Designing a minibinder against a TfoX/Sxy family protein

The target is a TfoX/Sxy family protein from Chloroflexota, or possibly one domain of it. Its sequence is: MAWEKPSQELIDALEAVTPPPPVERRKMFGMPACFVNGYMFAGVFGHTIMLRLPEAEREKLLRNGGEPFAPMGRTMREYVCPPPSLVADRAKLRPWIKKAQAYAESLPPKQPKPRKGVAASRKPPRP

The starting binder is a helical chain of 64 residues: MVKDFLVLLLGLSPADRRVYLRFMRRVDRRLRRRLGRPPTFDEFFNAVMYAPREIERMAREAAQ

Structure prediction before any mutation:
């Protein structure tokens, strides 16, 4: 199906599972998204939600009815879309949002900040 | 590259469409200068989607 404006129900579903500060809520193109330390880790896109997750967690979702995130037909491998059944069940969606938040917090800071517990010694993030 | 994102403007008011289009053109120009080449889709997507404070600021300025 072609991209279309997300429903209010989907927008509300993401907002209901959005974690408290330091997570920031922003809109891009009228679609809400969650950020921490300048990294987007979850957001509404079209008919569904996309999550930024480590490879092992993306593979779990893909094996269980999730789909690759492919905005405008272009797959972005760092992200995955949970299956509709997960998107529809806030209690089951929350742990995945938390995993995405934790992953974003493990990435190198995009700007200098006095942060504790974010100093990941991992490979540089891709541009 | 900007053309790949135009469908996303359909969900925005006419005023916001103009702001977002200007923003995306600005991002594309900055990336090309910094990289010395056109950005990839991933590079452009990340640059556009990770700058919500910039687009919010530009929208406020346009409303004046």
């Amino acid at each position: 199906m072609a991209w279309e404006k997300p429903s209010q129900e989907l927008i509300d579903a993401l907002e209901a599972v959005t974690p408290p500060p330091p997570v920031e809520r922003r809109k891009m193109f009228g679609m809400p998204a969650c950020f921490v330390n300048g990294y987007m880790f979850a957001g509404v896109f079209g008919h569904t939600i996309m999550l930024r997750l480590p490879e092992a967690e993306r593979e779990k979702l893909l094996r269980n009815g999730g789909e690759p995130f492919a905005p405008m037909g272009r797959t972005m491998r760092e992200y995955v879309c949970p299956p509709p059944s997960l998107v529809a069940d806030r209690a089951k969606l929350r742990p995945w949002i938390k995993k995405a938040q934790a992953y974003a917090e493990s990435l190198p800071p995009k700007q200098p900040k006095p942060r504790k517990g974010v100093a990941a010694s991992r490979k540089p993030p891709r541009p | 590259m900007v053309k790949d994102f135009l469908v996303l403007l359909l969900g925005l008011s006419p005023a916001d469409r103009r702001v977002y289009l200007r923003f995306m053109r600005r991002v594309d120009r900055r990336l090309r200068r910094r990289l010395g080449r056109p950005p990839t889709f991933d590079e452009f997507f990340n640059a556009v989607m990770y700058a919500p404070r910039e687009i919010e600021r530009m929208a406020r300025e346009a409303a004046q």

The site spans strands and loops. It offers nonpolar side chains, including W3, M28, F29, M40, M72 and M76, and charged ones, including E24, R26, R52, R74 and K110. All structures and binding effects here are inferred by computation, and none has been observed.

Each variant changes binder residues in the baseline, the best design so far, which remains in place unless a variant beats it.

Problem. Binder L9 in helix 1 and M24 in helix 2 both rest against target F29. What does L9Q+M24E do?

Solution. It is predicted to weaken binding greatly, and no reliable pose emerges. Polar side chains probably make poor neighbours for this aromatic ring.

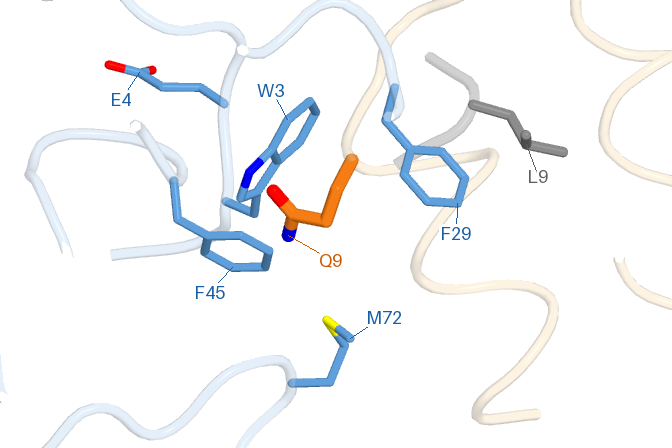
L9Q overlaid on the baseline pose near target W3 and F29, with the old side chain gray, the new one orange and target residues blue. The close-ups each come from a single predicted structure, whose polar contacts are dashed; the discussion ignores those that don't recur across predictions.

Problem. In helix 3, F41 lies against target P71, M72, R74 and M76, while D42 touches M76. How does F41Y+D42S fare?

Solution. The pair is predicted to impair binding. The pose is uncertain, so contacts cannot explain why, though the added hydroxyl at 41 may suit the methionines poorly.

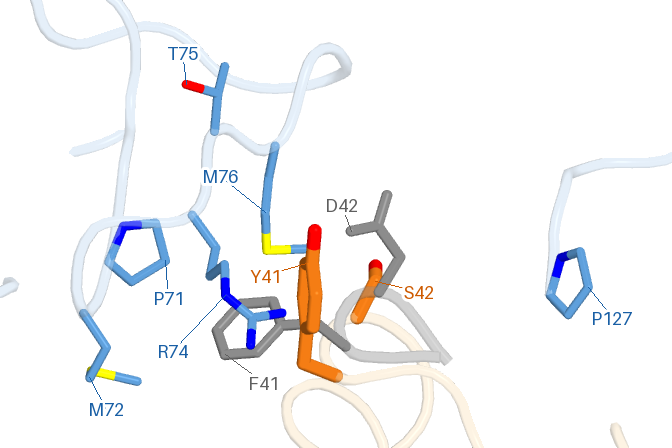
F41Y+D42S overlaid on the baseline pose near target P71, M72, R74 and M76.

Problem. Also in helix 3, N46 grazes target M76 and Y79, and Y50 leans on target Y39 and hydrogen-bonds to R52. What follows from N46T+Y50D?

Solution. This variant is predicted to strengthen binding greatly and becomes the baseline. D50 keeps the contact with target Y39, hydrogen-bonds to the M40 backbone and forms salt bridges with R52 and K110. T46 makes only glancing contacts. A carboxylate between positive side chains is the likely explanation, although the changes are not tested separately.

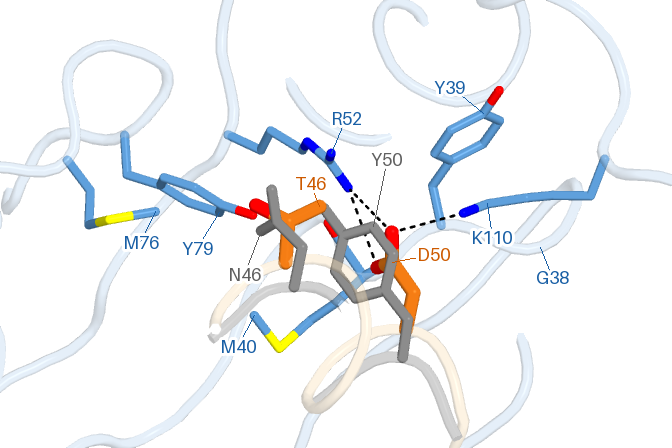
N46T+Y50D with target Y39, M40, R52, Y79 and K110.

Problem. M49 in helix 3 sits against target M28, F29 and M40, next to D50 and its salt bridges. What about M49W+D50I?

Solution. Binding is predicted to weaken sharply. W49 spreads onto target R26, K27, M31 and F35 and hydrogen-bonds to the M31 backbone, but I50 only brushes R26. The broader contact apparently cannot repay the lost salt bridges, and the bulky ring may itself be a burden.

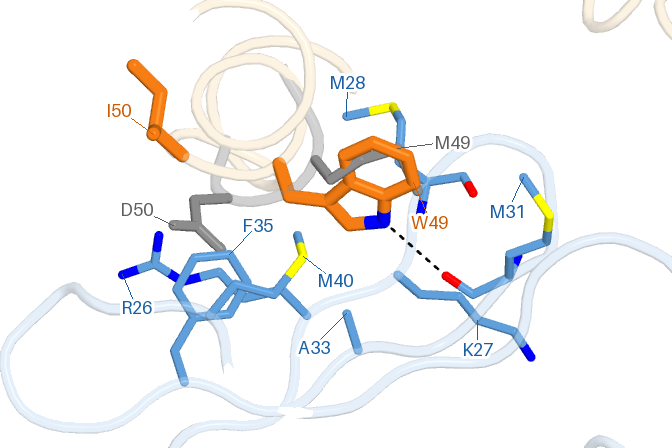
M49W+D50I near target R26, M28, M31, F35 and M40, with the old binder overlaid on the new pose.

Problem. V48 in helix 3 touches target F29, and P52 in helix 4 meets target R26 and F35. Where does V48W+P52S lead?

Solution. It is predicted to impair binding severely, leaving no trustworthy pose. Tryptophan may crowd target F29, and serine lacks the rigidity and nonpolar ring of proline.

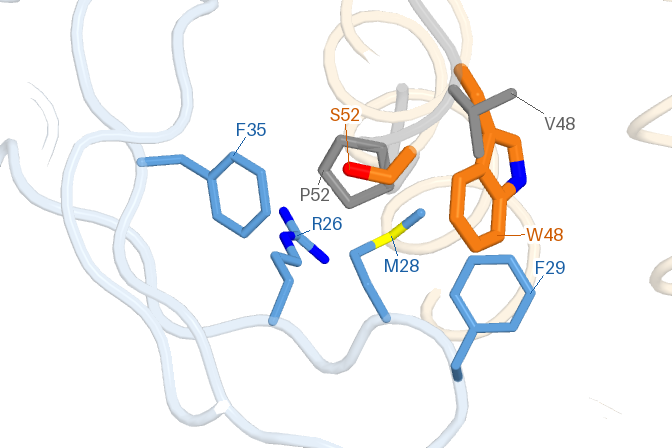
V48W+P52S overlaid on the baseline pose near target R26, F29 and F35.

Problem. L8 in helix 1 nestles among target W3, F29, F45 and M72. Loop residue L12 touches target F29, and E56 in helix 4 pairs with target R26. What does L8H+L12M+E56Y do?

Solution. The variant is predicted to weaken binding greatly, and its placement is uncertain. Removing the charge opposite target R26 could hurt, as could a polar ring at 8.

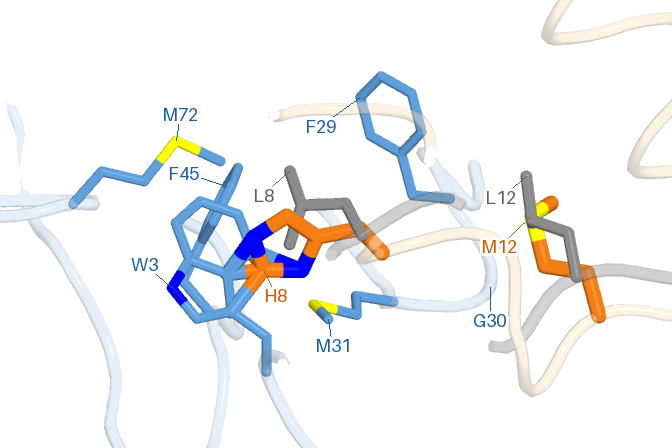
L8H and L12M with target W3, F29, F45 and M72.

Problem. L8 occupies that same nonpolar cluster, and F41 covers target M72, R74 and M76. How does L8Q+F41V compare?

Solution. Predicted binding is essentially unchanged, so the baseline stays. Q8 retains target F29 and F45, and V41 retains only M76. Binder D4 loses its salt bridge to target R74, while D42 gains one to R77, which may compensate. Neither original side chain appears indispensable.

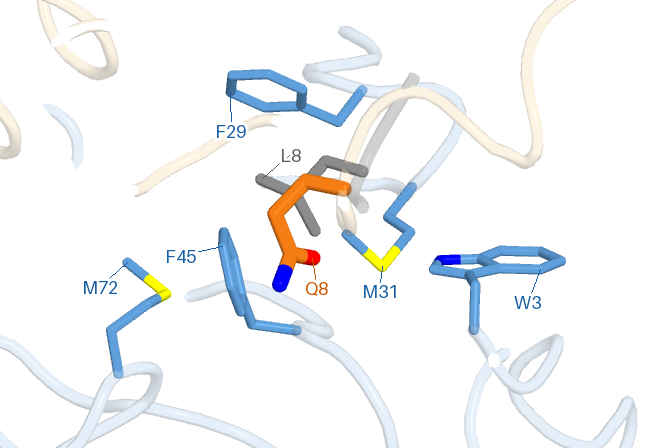
L8Q with target W3, F29, F45 and M72.

Problem. L9 touches target F29, and D50 bridges target R52 and K110. Binder F45, in helix 3, lies against target F45, F69, P71, M72 and M76. What comes of L9A+F45V+D50N?

Solution. Together they are predicted to impair binding heavily, with no dependable pose. Smaller nonpolar side chains and a lost charge are all plausible causes.

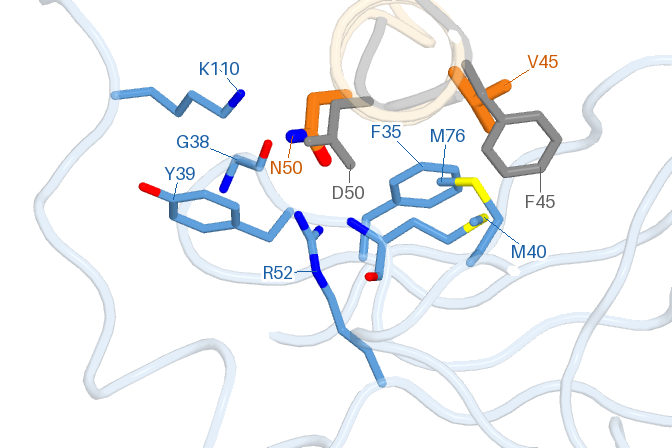
F45V and D50N overlaid on the baseline pose near target M40, R52, M76 and K110.

Problem. With L9 against target F29 and P52 against target R26 and F35, what does L9Y+P52Y do?

Solution. It is predicted to weaken binding markedly, and the model cannot place the binder with confidence. The tyrosines may be too large for these spaces.

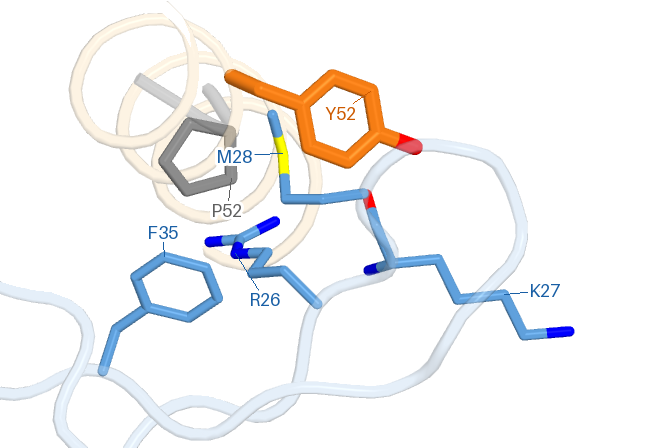
P52Y overlaid on the baseline pose near target R26, M28 and F35.

Problem. V7 in helix 1 touches target W3, D42 touches target M76, and loop residue A51 has no lasting target contact. What follows from V7P+D42P+A51S?

Solution. The changes are predicted to improve binding, and all are carried forward. Each proline keeps its predecessor's partner, and S51 still makes no lasting contact. The contacts do not explain the gain, though proline might help by stiffening the backbone.

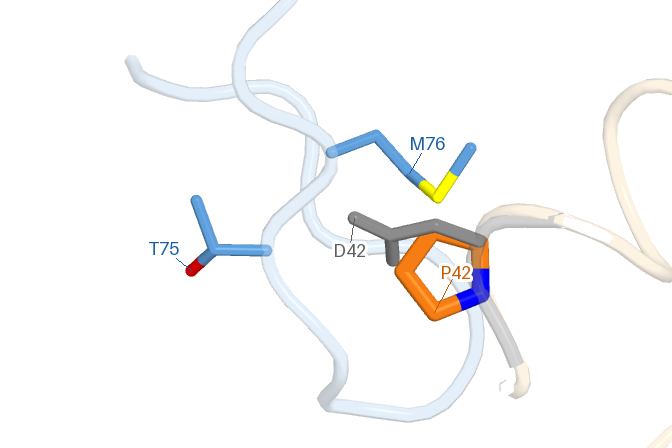
D42P with target T75 and M76.

Problem. P7 now touches target W3, L12 touches target F29, and I55 in helix 4 touches target M28. How does P7L+L12D+I55F fare?

Solution. Binding is predicted to weaken greatly. L7 moves to target M72, F55 reaches both M28 and F29, and D12 scarcely meets F29. Binder L8 also loses target F29 and F45. A charge beside the aromatic ring may unsettle the nonpolar cluster.

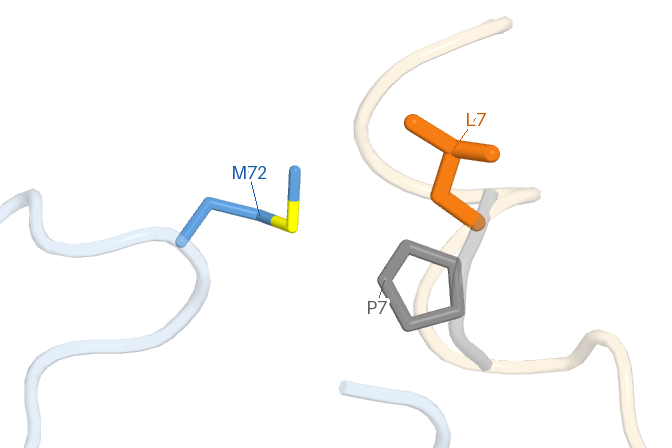
P7L near target M72, with the old binder overlaid on the new pose.

Problem. L9 rests on target F29, and D50 pairs with target R52 and K110. R53 in helix 4 pairs with target E24, close to the like charge of R26. What about L9F+D50N+R53K?

Solution. This variant is predicted to impair binding. F9 and K53 keep their predecessors' partners. N50 still hydrogen-bonds to the target M40 backbone but forms no salt bridges, and binder T46 loses a hydrogen bond to target Y79. The missing charge at 50 is the likeliest cause.

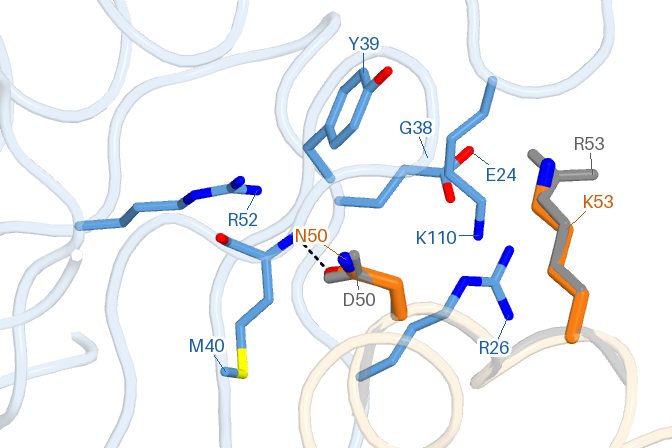
D50N and R53K with target E24, R26, M40, R52 and K110.

Problem. P7 and L8 both touch target W3, with L8 also reaching F29, F45 and M72, while E56 pairs with target R26. What does P7H+L8F+E56R do?

Solution. It is predicted to weaken binding steeply, and no convincing pose results. R56 would probably repel target R26, and the new rings may crowd helix 1 against the target.

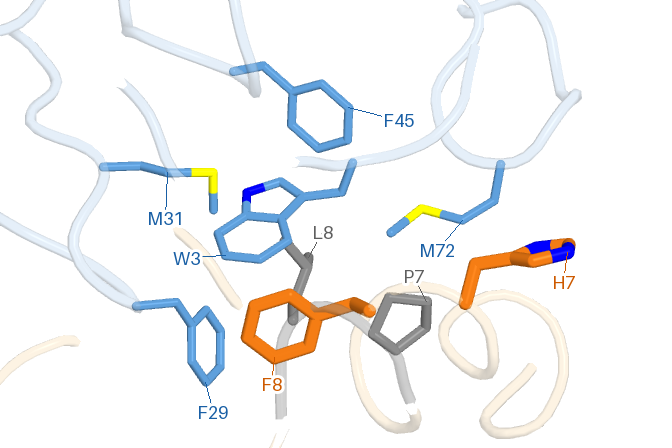
P7H and L8F with target W3, F29, F45 and M72.

Problem. L8 sits in its nonpolar cluster, R53 pairs with target E24, and I55 touches target M28. Where does L8F+R53Y+I55F lead?

Solution. The combination is predicted to impair binding, and the pose shifts. F8 keeps only target W3 and F29, Y53 hydrogen-bonds to E24 and lies against R26, and F55 barely reaches M28. Binder L9 and L12 leave target F29, and binder Y20 loses its hydrogen bond to the F29 backbone. Extra bulk may push the binder out of place.

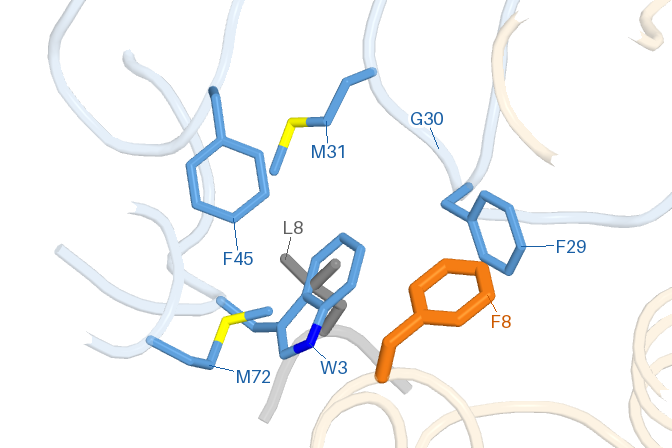
L8F with target W3, F29, F45 and M72.

Problem. D4 in helix 1 forms a salt bridge with target R74, T46 hydrogen-bonds to target Y79, and A59 in helix 4 has no lasting target contact. What comes of D4L+T46N+A59L?

Solution. The variant is predicted to strengthen binding and becomes the baseline. N46, the starting residue restored, hydrogen-bonds to target E78 and Y79, and binder F45 gains contact with Y79. L4 only skims target M72 and R74, and L59 stays clear of the target. The amide's hydrogen bonds may account for the gain, and the R74 salt bridge seems dispensable.

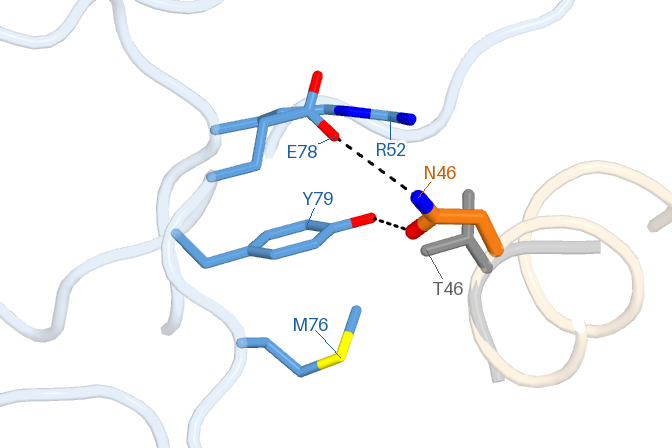
T46N with target R52, M76, E78 and Y79.

Problem. In helix 2, Y20 lies against target F29 and hydrogen-bonds to its backbone, while F23 grazes target M28. How does Y20L+F23Y compare?

Solution. It is predicted to impair binding greatly. L20 still touches target F29 but has no hydroxyl to offer the backbone, and Y23 makes no lasting contact. That hydrogen bond probably helps position the binder.

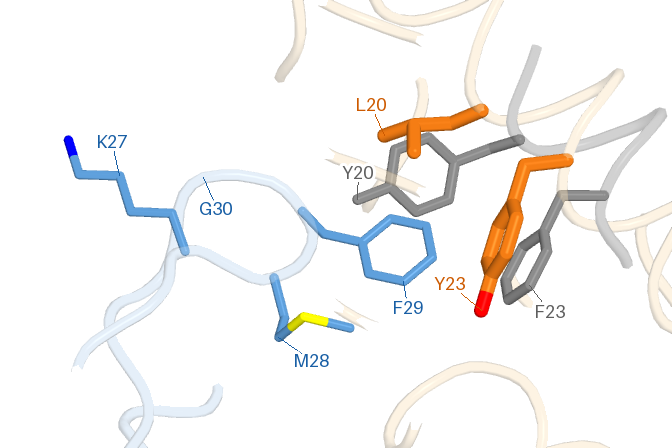
Y20L+F23Y with target M28, F29 and G30.

Problem. L8 touches target W3, F29, F45 and M72, L12 touches F29, and P42 touches M76. What does L8F+L12F+P42I do?

Solution. Binding is predicted to weaken substantially. The old partners remain, while F8 adds a backbone hydrogen bond to target W3 and F12 also reaches W3. However, binder F5 loses target F29, Y20 loses its hydrogen bond, and E56 no longer rests against target R26. The larger rings may displace their neighbours.

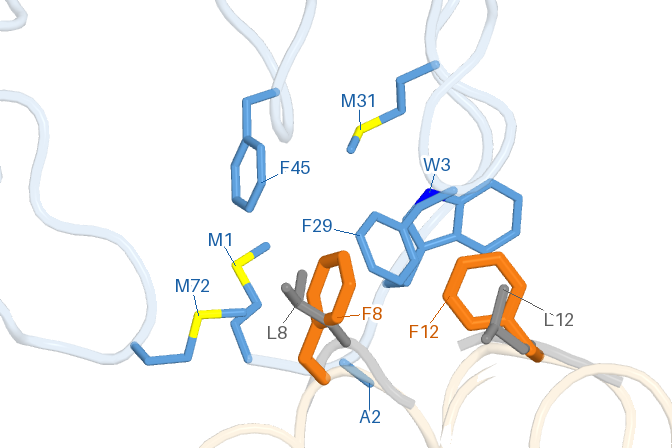
L8F and L12F near target W3 and F29, with the old binder overlaid on the new pose.

Problem. V48 touches target F29, and D50 holds its salt bridges to target R52 and K110. What follows from V48A+D50Y?

Solution. The pair is predicted to impair binding sharply. A48 leaves target F29 and only brushes M28. Y50 lies against target Y39, M40 and K110 and hydrogen-bonds to Y79 and the M40 backbone, but the salt bridges are gone. Neutral contacts again seem a poor substitute for charge, and alanine may leave a gap.

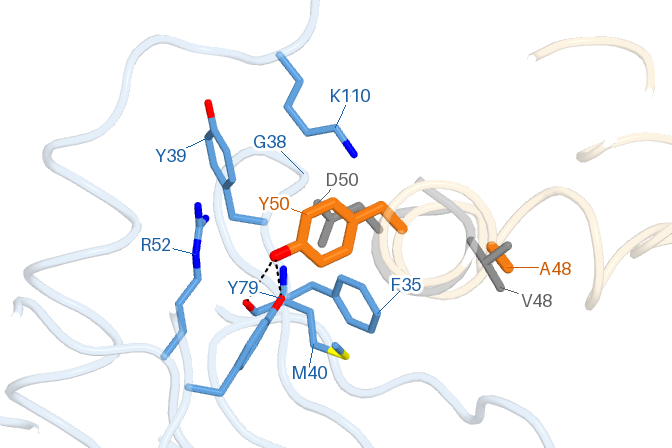
V48A+D50Y with target Y39, M40, R52, Y79 and K110.

Problem. L12 and V48 both touch target F29, and N46 hydrogen-bonds to target E78 and Y79. How does L12V+N46Q+V48F fare?

Solution. It is predicted to weaken binding greatly. V12 and F48 keep target F29, but the longer Q46 hydrogen-bonds to R52 instead. Binder F5 and F41 lose target M72, and binder F45 loses Y79. Altered side-chain sizes probably disturb the fit along helix 3.

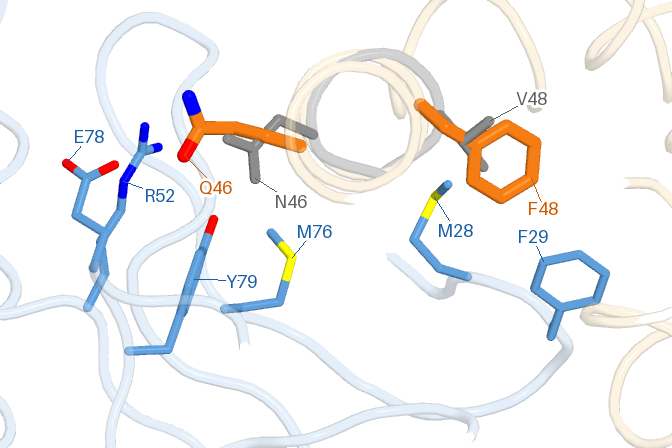
N46Q and V48F with target F29, R52, E78 and Y79.

The best design carries D4L+V7P+D42P+Y50D+A51S+A59L relative to the start. It is predicted to bind far more strongly, with a confidently modelled interface. Its sequence is: MVKLFLPLLLGLSPADRRVYLRFMRRVDRRLRRRLGRPPTFPEFFNAVMDSPREIERMLREAAQ

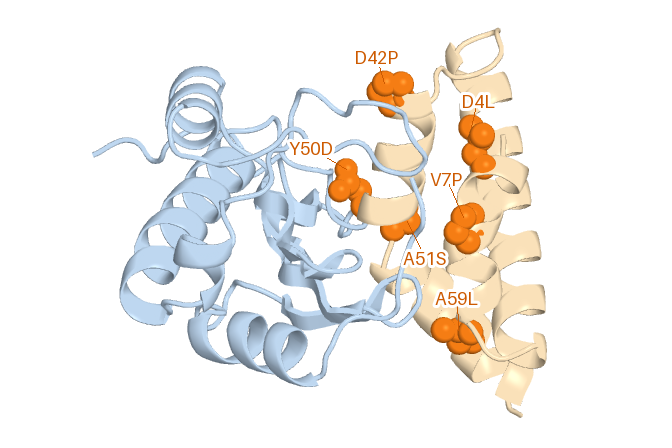
The final complex, with the target pale blue, the binder pale orange and side chains that differ from the start as orange spheres.

What does this target want? Because changes come in groups, each preference is an inference. The predictions favor a snug nonpolar wrap around target F29, built from binder F5, L8, L12, Y20, M24, V48 and M49, with the Y20 hydroxyl reaching the F29 backbone. Binder F41, P42 and F45 cover the patch around target M76, and I55 covers M28. There is some latitude, since glutamine at 8 and valine at 41 are tolerated together.

Among polar contacts, the predictions most clearly favor aspartate at binder position 50, facing target R52 and K110. They also favor asparagine at 46 for target E78 and Y79, a positive side chain at 53 for E24, and a negative one at 56 for R26, with P52 resting on R26 and F35.

The predictions disfavor removing the charge at 50 or 56, placing acids beside target F29, and putting larger rings at binder positions 8, 9, 48, 52 or 55. Here, a side chain that touches more of the target often comes with weaker predicted binding.